# Supplementary Note: Placing a helical minibinder on the basic face of a ParE-like toxin

## The chemical problem

The target is a bacterial ParE-like toxin domain, related to the toxins of toxin–antitoxin pairs. The site is strongly basic. Strand residues R60 and R66, with R49 and R63 in nearby loops, crowd positive charge onto one side. K34 and K35 line a helix on the other, beside L38. Between them lie P46 and S47, with N42, R44 and H45 close by. A binder here has to answer the charge without giving up the contact area that a small apolar patch can offer.

Target sequence: MICGQAGVAIYKASHTFWACYRKLPRNIQQLADKKFELLKQNPRHPSLRLKKTGSHWAARINRDYRALAIEDGDMLIWVWIGKHDEYTRRLG

The starting binder is an 88-residue helical minibinder.

Starting binder sequence: SRRYFRKLVRLLRRIYRAVIEKGLSPSDVRQIENLIREAVEAARKALRTGSERDWEELEDVILDIIDFLWMNDMDERLEYELEAMIER

This is the structural model for those sequences.
Amino acid sequence: MICGQAGVAIYKASHTFWACYRKLPRNIQQLADKKFELLKQNPRHPSLRLKKTGSHWAARINRDYRALAIEDGDMLIWVWIGKHDEYTRRLG
Amino acid sequence: SRRYFRKLVRLLRRIYRAVIEKGLSPSDVRQIENLIREAVEAARKALRTGSERDWEELEDVILDIIDFLWMNDMDERLEYELEAMIER
Repeated sequence: MICGQAGVAIYKASHTFWACYRKLPRNIQQLADKKFELLKQNPRHPSLRLKKTGSHWAARINRDYRALAIEDGDMLIWVWIGKHDEYTRRLG
Repeated sequence: SRRYFRKLVRLLRRIYRAVIEKGLSPSDVRQIENLIREAVEAARKALRTGSERDWEELEDVILDIIDFLWMNDMDERLEYELEAMIER
């Protein structure tokens, strides 16, 4: 993941995020990579659906997959990525 | 409402025309045709039932169309217009 980003700069991914990422199908890993690159360039792009939900921020990977982050100061720290069903349980 | 449905159908037709003009592959054209068909059916169902679940299904299809447009470097204005249809 590329750090250091004019305009979006402050996204990190935790150890627990990468553990989840490694379990994903390869095509979902590739899509997630593209989505995180889009996030750095234009966080308001509609395909991301980036929004705060409870104590987390959520981004849409596709219909079936989501990623979650927490705020740490002015940073987002991505802590989880996985299937939509599990995402709804984690918000509950 | 019938106004919402007509606006959505007009936007989907513009998207289809833009895809044809861009010269995407036959498989990409089939993909967008299927997504458009799914969106029209989801919209009809949501308008008929009024249920939150049916509106969420329409939203998911619209977001799949936005992803298609983004992945194929289509005009970004179409993506934002579709987003506006979700926020009815």

Its helix 3 supplies most of the interface. E59, D60, L63, D64 and D67 face the arginines, I66 sits on P46 and S47, and W70 covers K34, K35, L38 and H45. Helix 4 adds E79, Y80 and E83 around N42, H45 and P46, while E38 of helix 2 reaches R63. Every structure and every outcome below is computed by a structure prediction model; none has been tested by experiment. Each mutant is compared with the incumbent, the best design so far.

## The helix 4 edge

The first mutant carries E79L and I86M, both on helix 4. In the starting design, E79 hydrogen-bonds to the target's H45, and I86 makes only marginal contact with R49. With E79L and I86M, the binder appears to bind the target more tightly, by a plain margin in the prediction, and both edits are carried forward. L79 now makes only light contact with H45 and P46, M86 rests against R49, and the unchanged D67 gains a hydrogen bond to S47. Leucine may suit the neighborhood of P46 better than a charged side chain does, but the two edits are not separated.

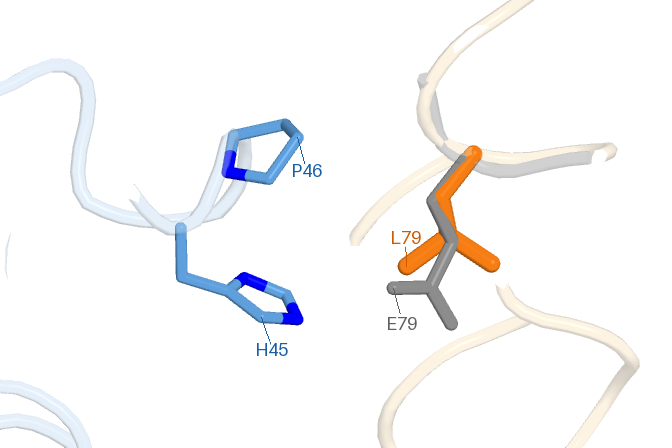
Close-up of E79L, with the old side chain in gray, the new one in orange and target residues H45 and P46 in blue. In every panel, a dashed line is a polar contact in that particular model; a bond that most other predictions lack is treated as absent in the text.

## The arginine cluster

The next mutant combines D60E and L63M on helix 3. D60 lies against the target's R63 and hydrogen-bonds to R60 through its own backbone; L63 covers R49 and R60. According to the prediction, the D60E + L63M variant binds the target better than the running best, again plainly, and becomes the incumbent. E60 forms salt bridges with R60 and R66 and still touches R63. M63 keeps its arginine contacts and adds S47, while the unchanged E57 gains a salt bridge with R63. The longer glutamate probably lets the acid reach arginines that aspartate does not engage with its side chain, though L63M may contribute.

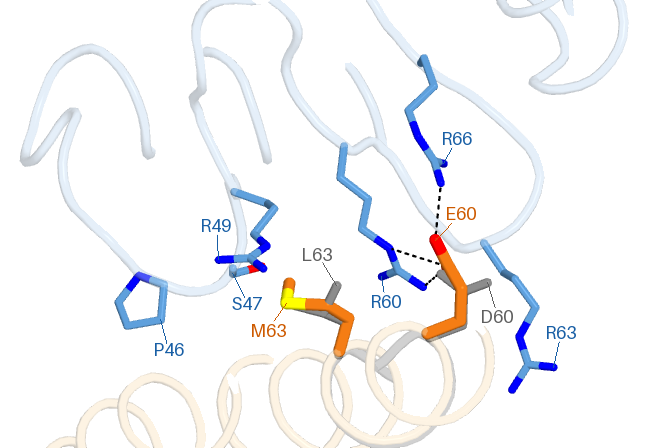
Close-up of D60E and L63M, with target residues P46, S47, R49, R60, R63 and R66 drawn.

Four edits come together in the next mutant: E59K, D64H, D67E and E76F. E59 pairs with R49, D64 with R60 and R63, and D67 with K35 and R60 while also hydrogen-bonding to S47. E76, on helix 4, sits at the margin of H45. As for E59K + D64H + D67E + E76F, the binder ends up binding far worse in the prediction, and the incumbent stays. The model reaches no reliable placement, so there are no new contacts to read. E59K puts a positive charge where the incumbent meets an arginine with a negative one, a likely source of trouble, but the blame cannot be divided among the four.

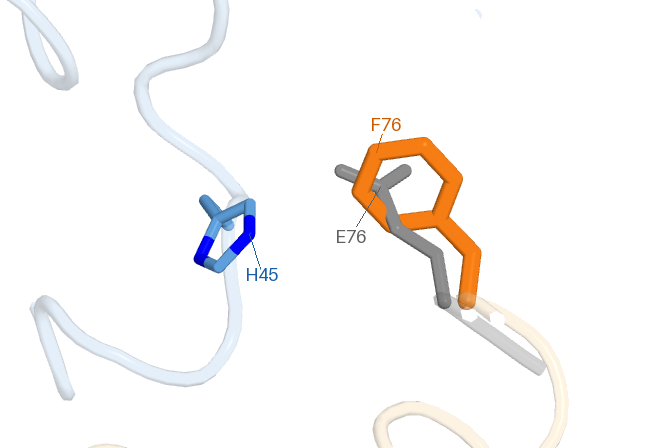
Close-up of E76F, laid onto the incumbent's pose, with target residue H45 drawn.

## Around P46 and H45

E76D and E83R both fall on helix 4. E76 lies at the fringe of H45, and E83 rests against P46. Tried E76D + E83R; binding to the target drops, per model, by a plain margin, and neither edit is kept. The direct contacts hardly change: D76 stays marginal to H45 and R83 still touches P46, while M86 loses R49. One plausible reason is charge, since E83R replaces an acid with a base beside an already basic surface.

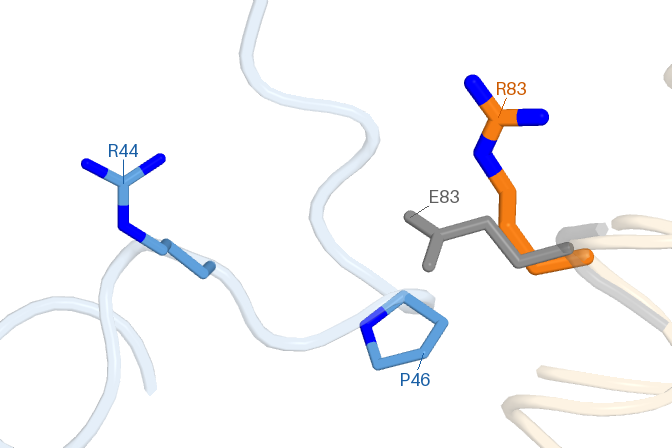
Close-up of E83R, with target residues R44 and P46 drawn.

Another mutant pairs E60A on helix 3 with L79F on helix 4. E60 holds salt bridges with R60 and R66 and touches R63; L79 now rests against P46. E60A + L79F: a far worse binder, by prediction, and the incumbent is unchanged. A60 retains only faint contact with R60 and R63. F79 reaches both H45 and P46, and M71 gains K34, but W70 loses S47 and M86 loses R49. Removing the acid that answers two arginines is the likeliest cost, and the added aromatic contact does not make up for it.

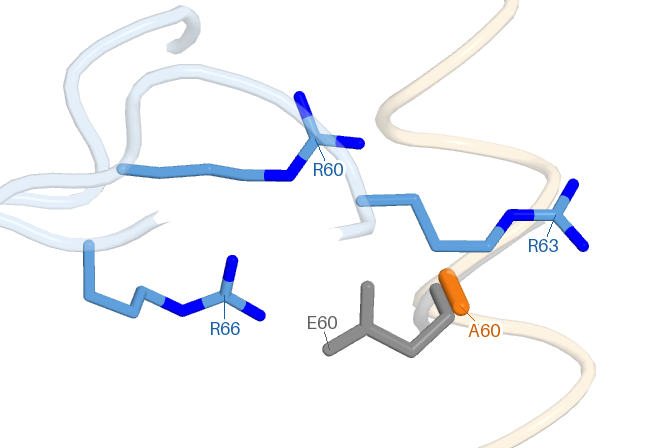
Close-up of E60A, with target residues R60, R63 and R66 drawn.

## Two acids facing the arginines

E38W and E60Q touch this cluster from two helices. E38, on helix 2, forms a salt bridge with R63, and E60 is paired with R60 and R66. With E38W + E60Q, the binder appears to bind the target less tightly, a plain predicted loss, and the incumbent remains. W38 still lies against R63 but has no charge to offer it. Q60 keeps hydrogen bonds to R60 and R66. Glutamine is close to glutamate in size, so the missing negative charge is a reasonable suspect, at either position or both.

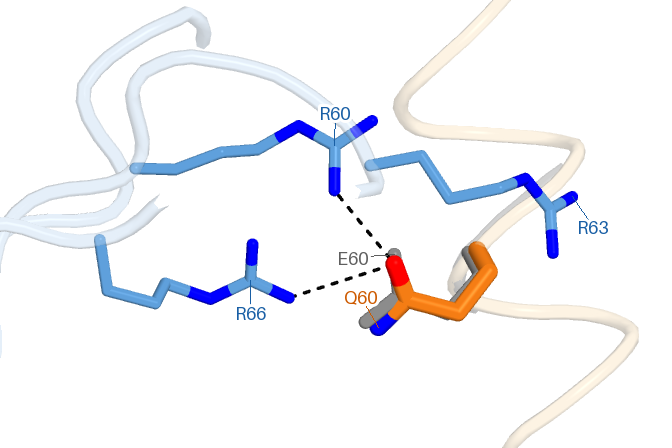
Close-up of E60Q, with target residues R60, R63 and R66 drawn.

## The tyrosine beside N42

This mutant carries E76D and Y80W on helix 4. E76 is marginal to H45; Y80 hydrogen-bonds to N42 and also rests against P46. According to the prediction, the E76D + Y80W variant binds the target worse than the running best, by a plain margin, and is set aside. D76 no longer holds a steady contact. W80 keeps P46 but loses the bond to N42. Tryptophan supplies ample aromatic surface but not tyrosine's hydroxyl, which may be what N42 needs.

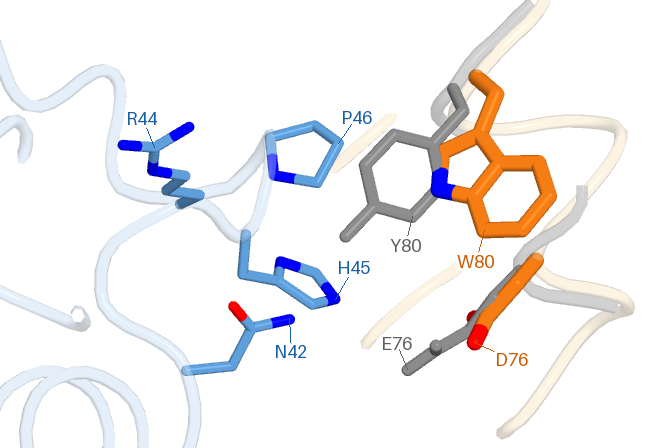
Close-up of Y80W and E76D, with target residues N42, R44, H45 and P46 drawn.

## The tryptophan and its acidic neighbors

D67H and W70S lie one helical turn apart on helix 3. D67 pairs with K35 and R60 and hydrogen-bonds to S47, while W70 spreads over K34, K35, L38, H45 and S47. As for D67H + W70S, the binder ends up binding far worse, according to the model, and the incumbent stands. No dependable pose emerges, so the new contacts are unknown. The pair gives up both a negative charge and the broadest aromatic side chain in the interface, and either loss could plausibly be serious.

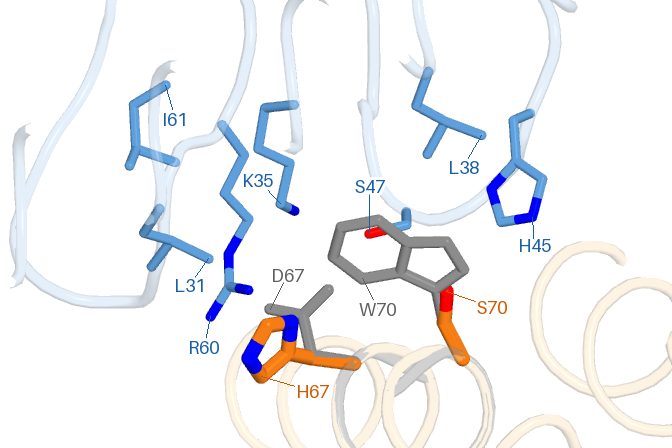
Close-up of W70S and D67H, laid onto the incumbent's pose, with target residues L31, K35, L38, H45, S47, R60 and I61 drawn.

D64H and M71A are also on helix 3. D64 forms salt bridges with R60 and R63, whereas M71 only grazes K34. Tried D64H + M71A; binding to the target drops sharply, per model, and both edits are discarded. Again the model does not commit to a placement. Because M71 contributes so little contact, the exchange of an acid for histidine between two arginines is the more likely problem, but the edits are not isolated.

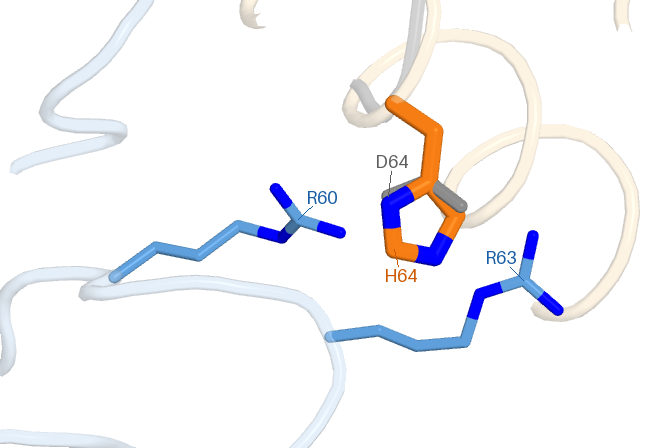
Close-up of D64H, laid onto the incumbent's pose, with target residues R60 and R63 drawn.

## Positions 60 and 80 across the interface

E60M is joined here by Y80F. E60 anchors R60 and R66, and Y80 holds N42 and P46. E60M + Y80F: a far worse binder, by prediction, so the incumbent is kept. M60 only skims R60, R63 and H84, F80 keeps P46 but not N42, and E57 loses its salt bridge with R63. Methionine roughly matches glutamate in length but has no charge, which fits the idea that these arginines need an acid; the absent tyrosine hydroxyl may add to the loss.

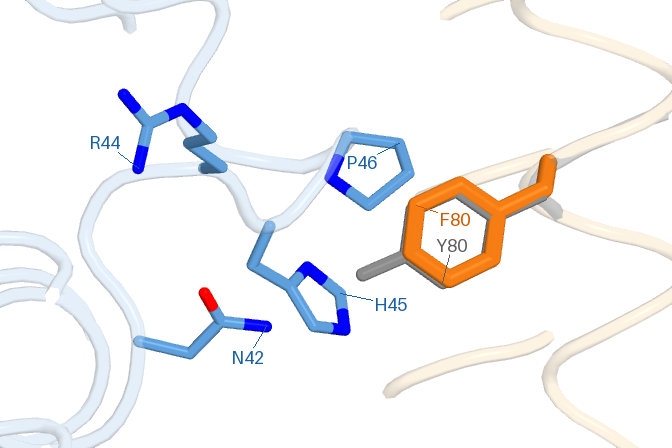
Close-up of Y80F, with target residues N42, R44, H45 and P46 drawn.

Four edits are spread over three helices in the next mutant: E38D, E57P, E76R and Y80Q. E38 and E57 each pair with R63, E76 is marginal to H45, and Y80 holds N42 and P46. With E38D + E57P + E76R + Y80Q, the binder appears to bind the target far less tightly in the prediction, and nothing is carried forward. The pose shifts. D38 keeps its salt bridge, but positions 57, 76 and 80 lose steady contact, as do E59 with R49 and I66 with P46. V61 and D64 pick up new contacts with R63 and N62. Proline fits poorly within a helix, so E57P may disturb helix 3, though the other edits could also move the binder.

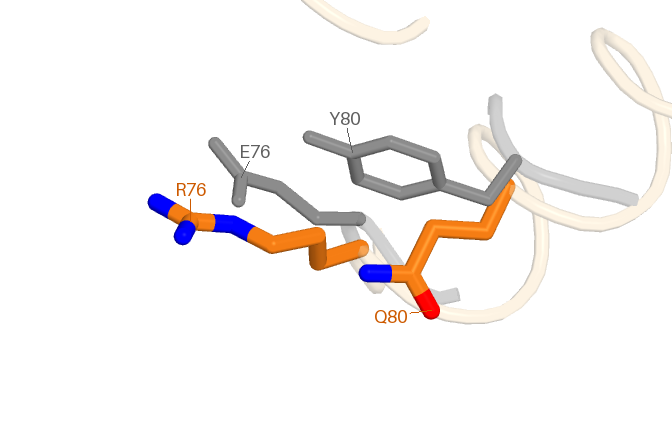
Close-up of Y80Q and E76R, with the old binder laid onto the new pose and no target residue close enough to be drawn.

The set E38D, E60A, Y80M and E83K covers many of the same places. E38 pairs with R63, E60 with R60 and R66, Y80 holds N42 and P46, and E83 rests on P46. According to the prediction, the E38D + E60A + Y80M + E83K variant binds the target far worse than the running best, which is retained. The pose shifts here too. D38 still pairs with R63, and A60 touches R63 and bonds to R60 through its backbone, but M80 and K83 have no steady partner. D28 gains K34, while E59 loses R49 and I66 loses P46. Loss of the acid at 60 is again a likely contributor, but only one of several.

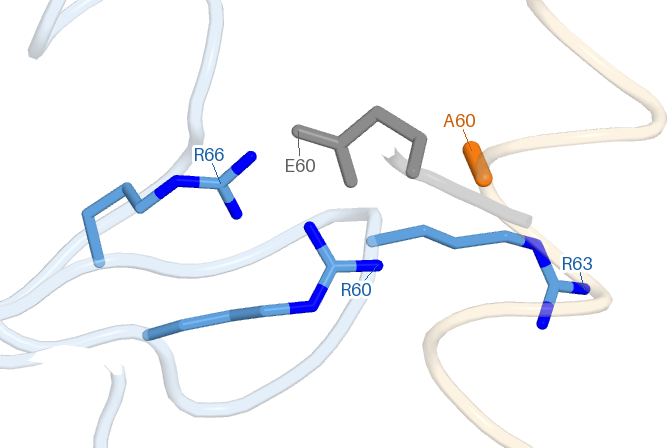
Close-up of E60A, with target residues R60, R63 and R66 drawn.

## Aromatic cover for the arginines

K7R, V61F, M63Y and D73G are introduced together. K7 on helix 1 and D73 in a loop have no steady target contact. V61 barely meets R63, and M63 covers S47, R49 and R60. As for K7R + V61F + M63Y + D73G, the binder ends up binding better, a plain gain in the model, and all four edits enter the incumbent. F61 now lies against R63, and Y63 covers R49 and R60. E59 adds contact with R49, and E60 adds a salt bridge to it, although E38 loses R63 and M86 loses R49. Aromatic rings can sit favorably against arginine, which may explain part of the gain; any effect of K7R or D73G is not visible in the contacts.

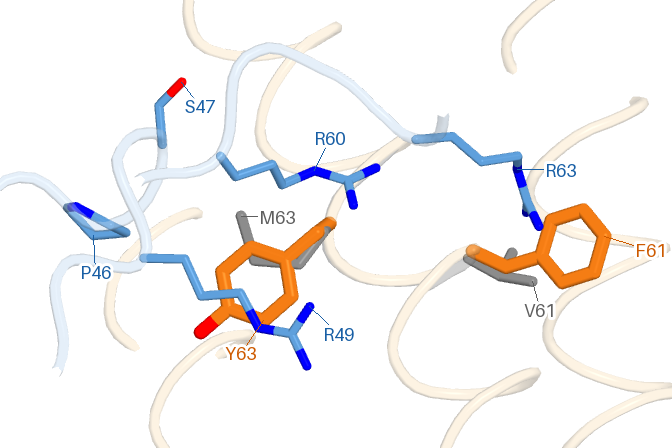
Close-up of M63Y and V61F, with target residues P46, S47, R49, R60 and R63 drawn.

## The W70 contact and the arginine face

W70Y and L79F meet the target around H45. W70 covers K34, K35, L38, H45 and S47; L79 rests on P46. Tried W70Y + L79F; binding to the target drops steeply, per model, and the incumbent holds. Y70 reaches only L38 and H45, F79 touches H45 and P46, and E76 loses a hydrogen bond to H45. Tyrosine is smaller than tryptophan and probably cannot cover the same surface.

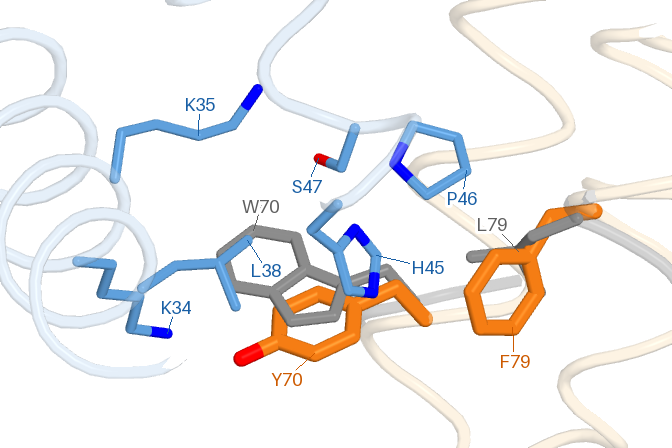
Close-up of W70Y and L79F, with target residues K34, K35, L38, H45, P46 and S47 drawn.

E60Y and Y63Q return to the arginines. E60 now pairs with R49, R60 and R66, and Y63 lies over R49 and R60. E60Y + Y63Q: a far worse binder, by prediction, and both edits are dropped. Y60 touches only R63. Q63 keeps both arginines and adds a hydrogen bond to R60, and M86 regains R49, but E57 loses its salt bridge with R63. The missing charge at 60 is the clearest likely cause, since Q63 remains well engaged.

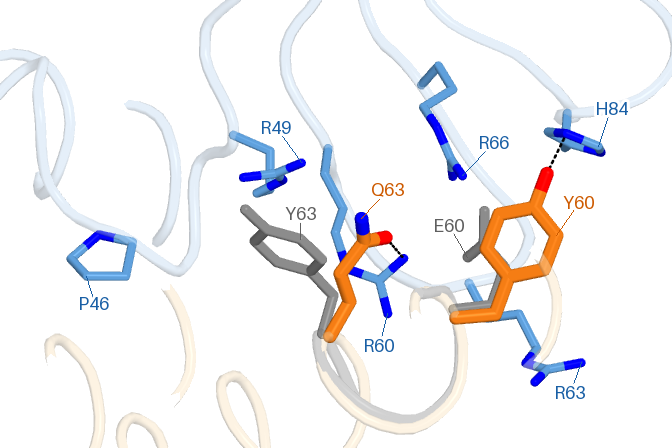
Close-up of E60Y and Y63Q, with target residues P46, R49, R60, R63, R66 and H84 drawn.

Y63R and D67S also fall on this face. Y63 covers R49 and R60, and D67 pairs with K35 and R60 and hydrogen-bonds to S47. With Y63R + D67S, the binder appears to bind the target far less tightly, according to the model, and the incumbent is unchanged. No trustworthy pose is available. One edit adds a positive charge beside arginines and the other removes a negative one, so repulsion is a reasonable inference.

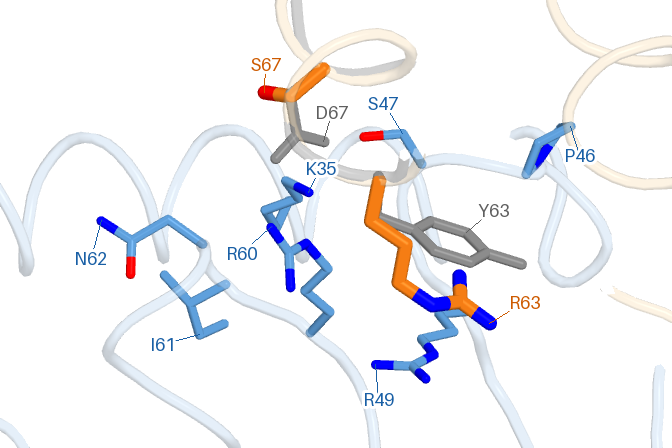
Close-up of D67S and Y63R, laid onto the incumbent's pose, with target residues K35, P46, S47, R49, R60, I61 and N62 drawn.

## The resulting design

The best design is the K7R + V61F + M63Y + D73G mutant, built on the earlier gains. Relative to the start, it carries K7R, D60E, V61F, L63Y, D73G, E79L and I86M, and its predicted binding is far better.

Final binder sequence: SRRYFRRLVRLLRRIYRAVIEKGLSPSDVRQIENLIREAVEAARKALRTGSERDWEELEEFIYDIIDFLWMNGMDERLLYELEAMMER

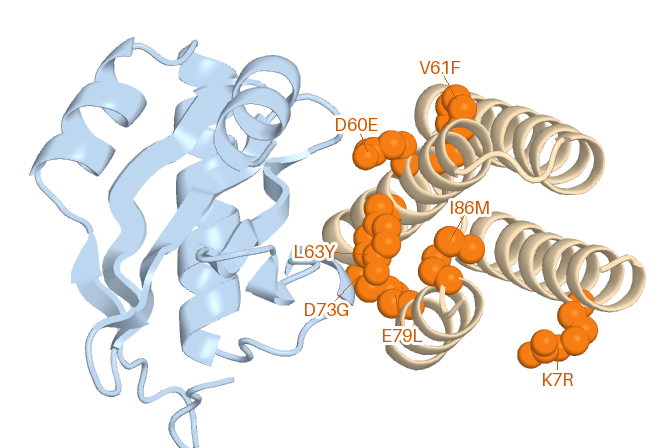
The whole final complex, with the target in pale blue, the binder in pale orange and the side chains that differ from the start shown as orange spheres.

## What this target wants from a binder

The predictions favor a helix that presents acids to the arginines and aromatic or apolar surface to the rest. Position 60 carries the most consistent lesson. Glutamate there engages R60 and R66, and later R49, while alanine, glutamine, methionine and tyrosine all appear in weaker predicted binders, each time with other edits. Acids at 57, 59, 64 and 67 complete the charge match; replacing them with lysine, histidine, serine or proline is best avoided, though no such change is tested alone. E38 seems less critical, since the best design does without its salt bridge.

Position 70 favors tryptophan, whose breadth spans K34 to S47. Phenylalanine at 61 and tyrosine at 63 offer aromatic cover for R63, R49 and R60. At 80, tyrosine serves both N42 and P46, and none of its tested replacements keeps the N42 bond. Leucine at 79 suits P46, with phenylalanine showing no benefit in the combinations tried. Glutamates at 76 and 83 are worth keeping, on less certain evidence. Above all, the predictions advise against adding positive charge to this face or trading its acids for neutral side chains, even ones that preserve contact.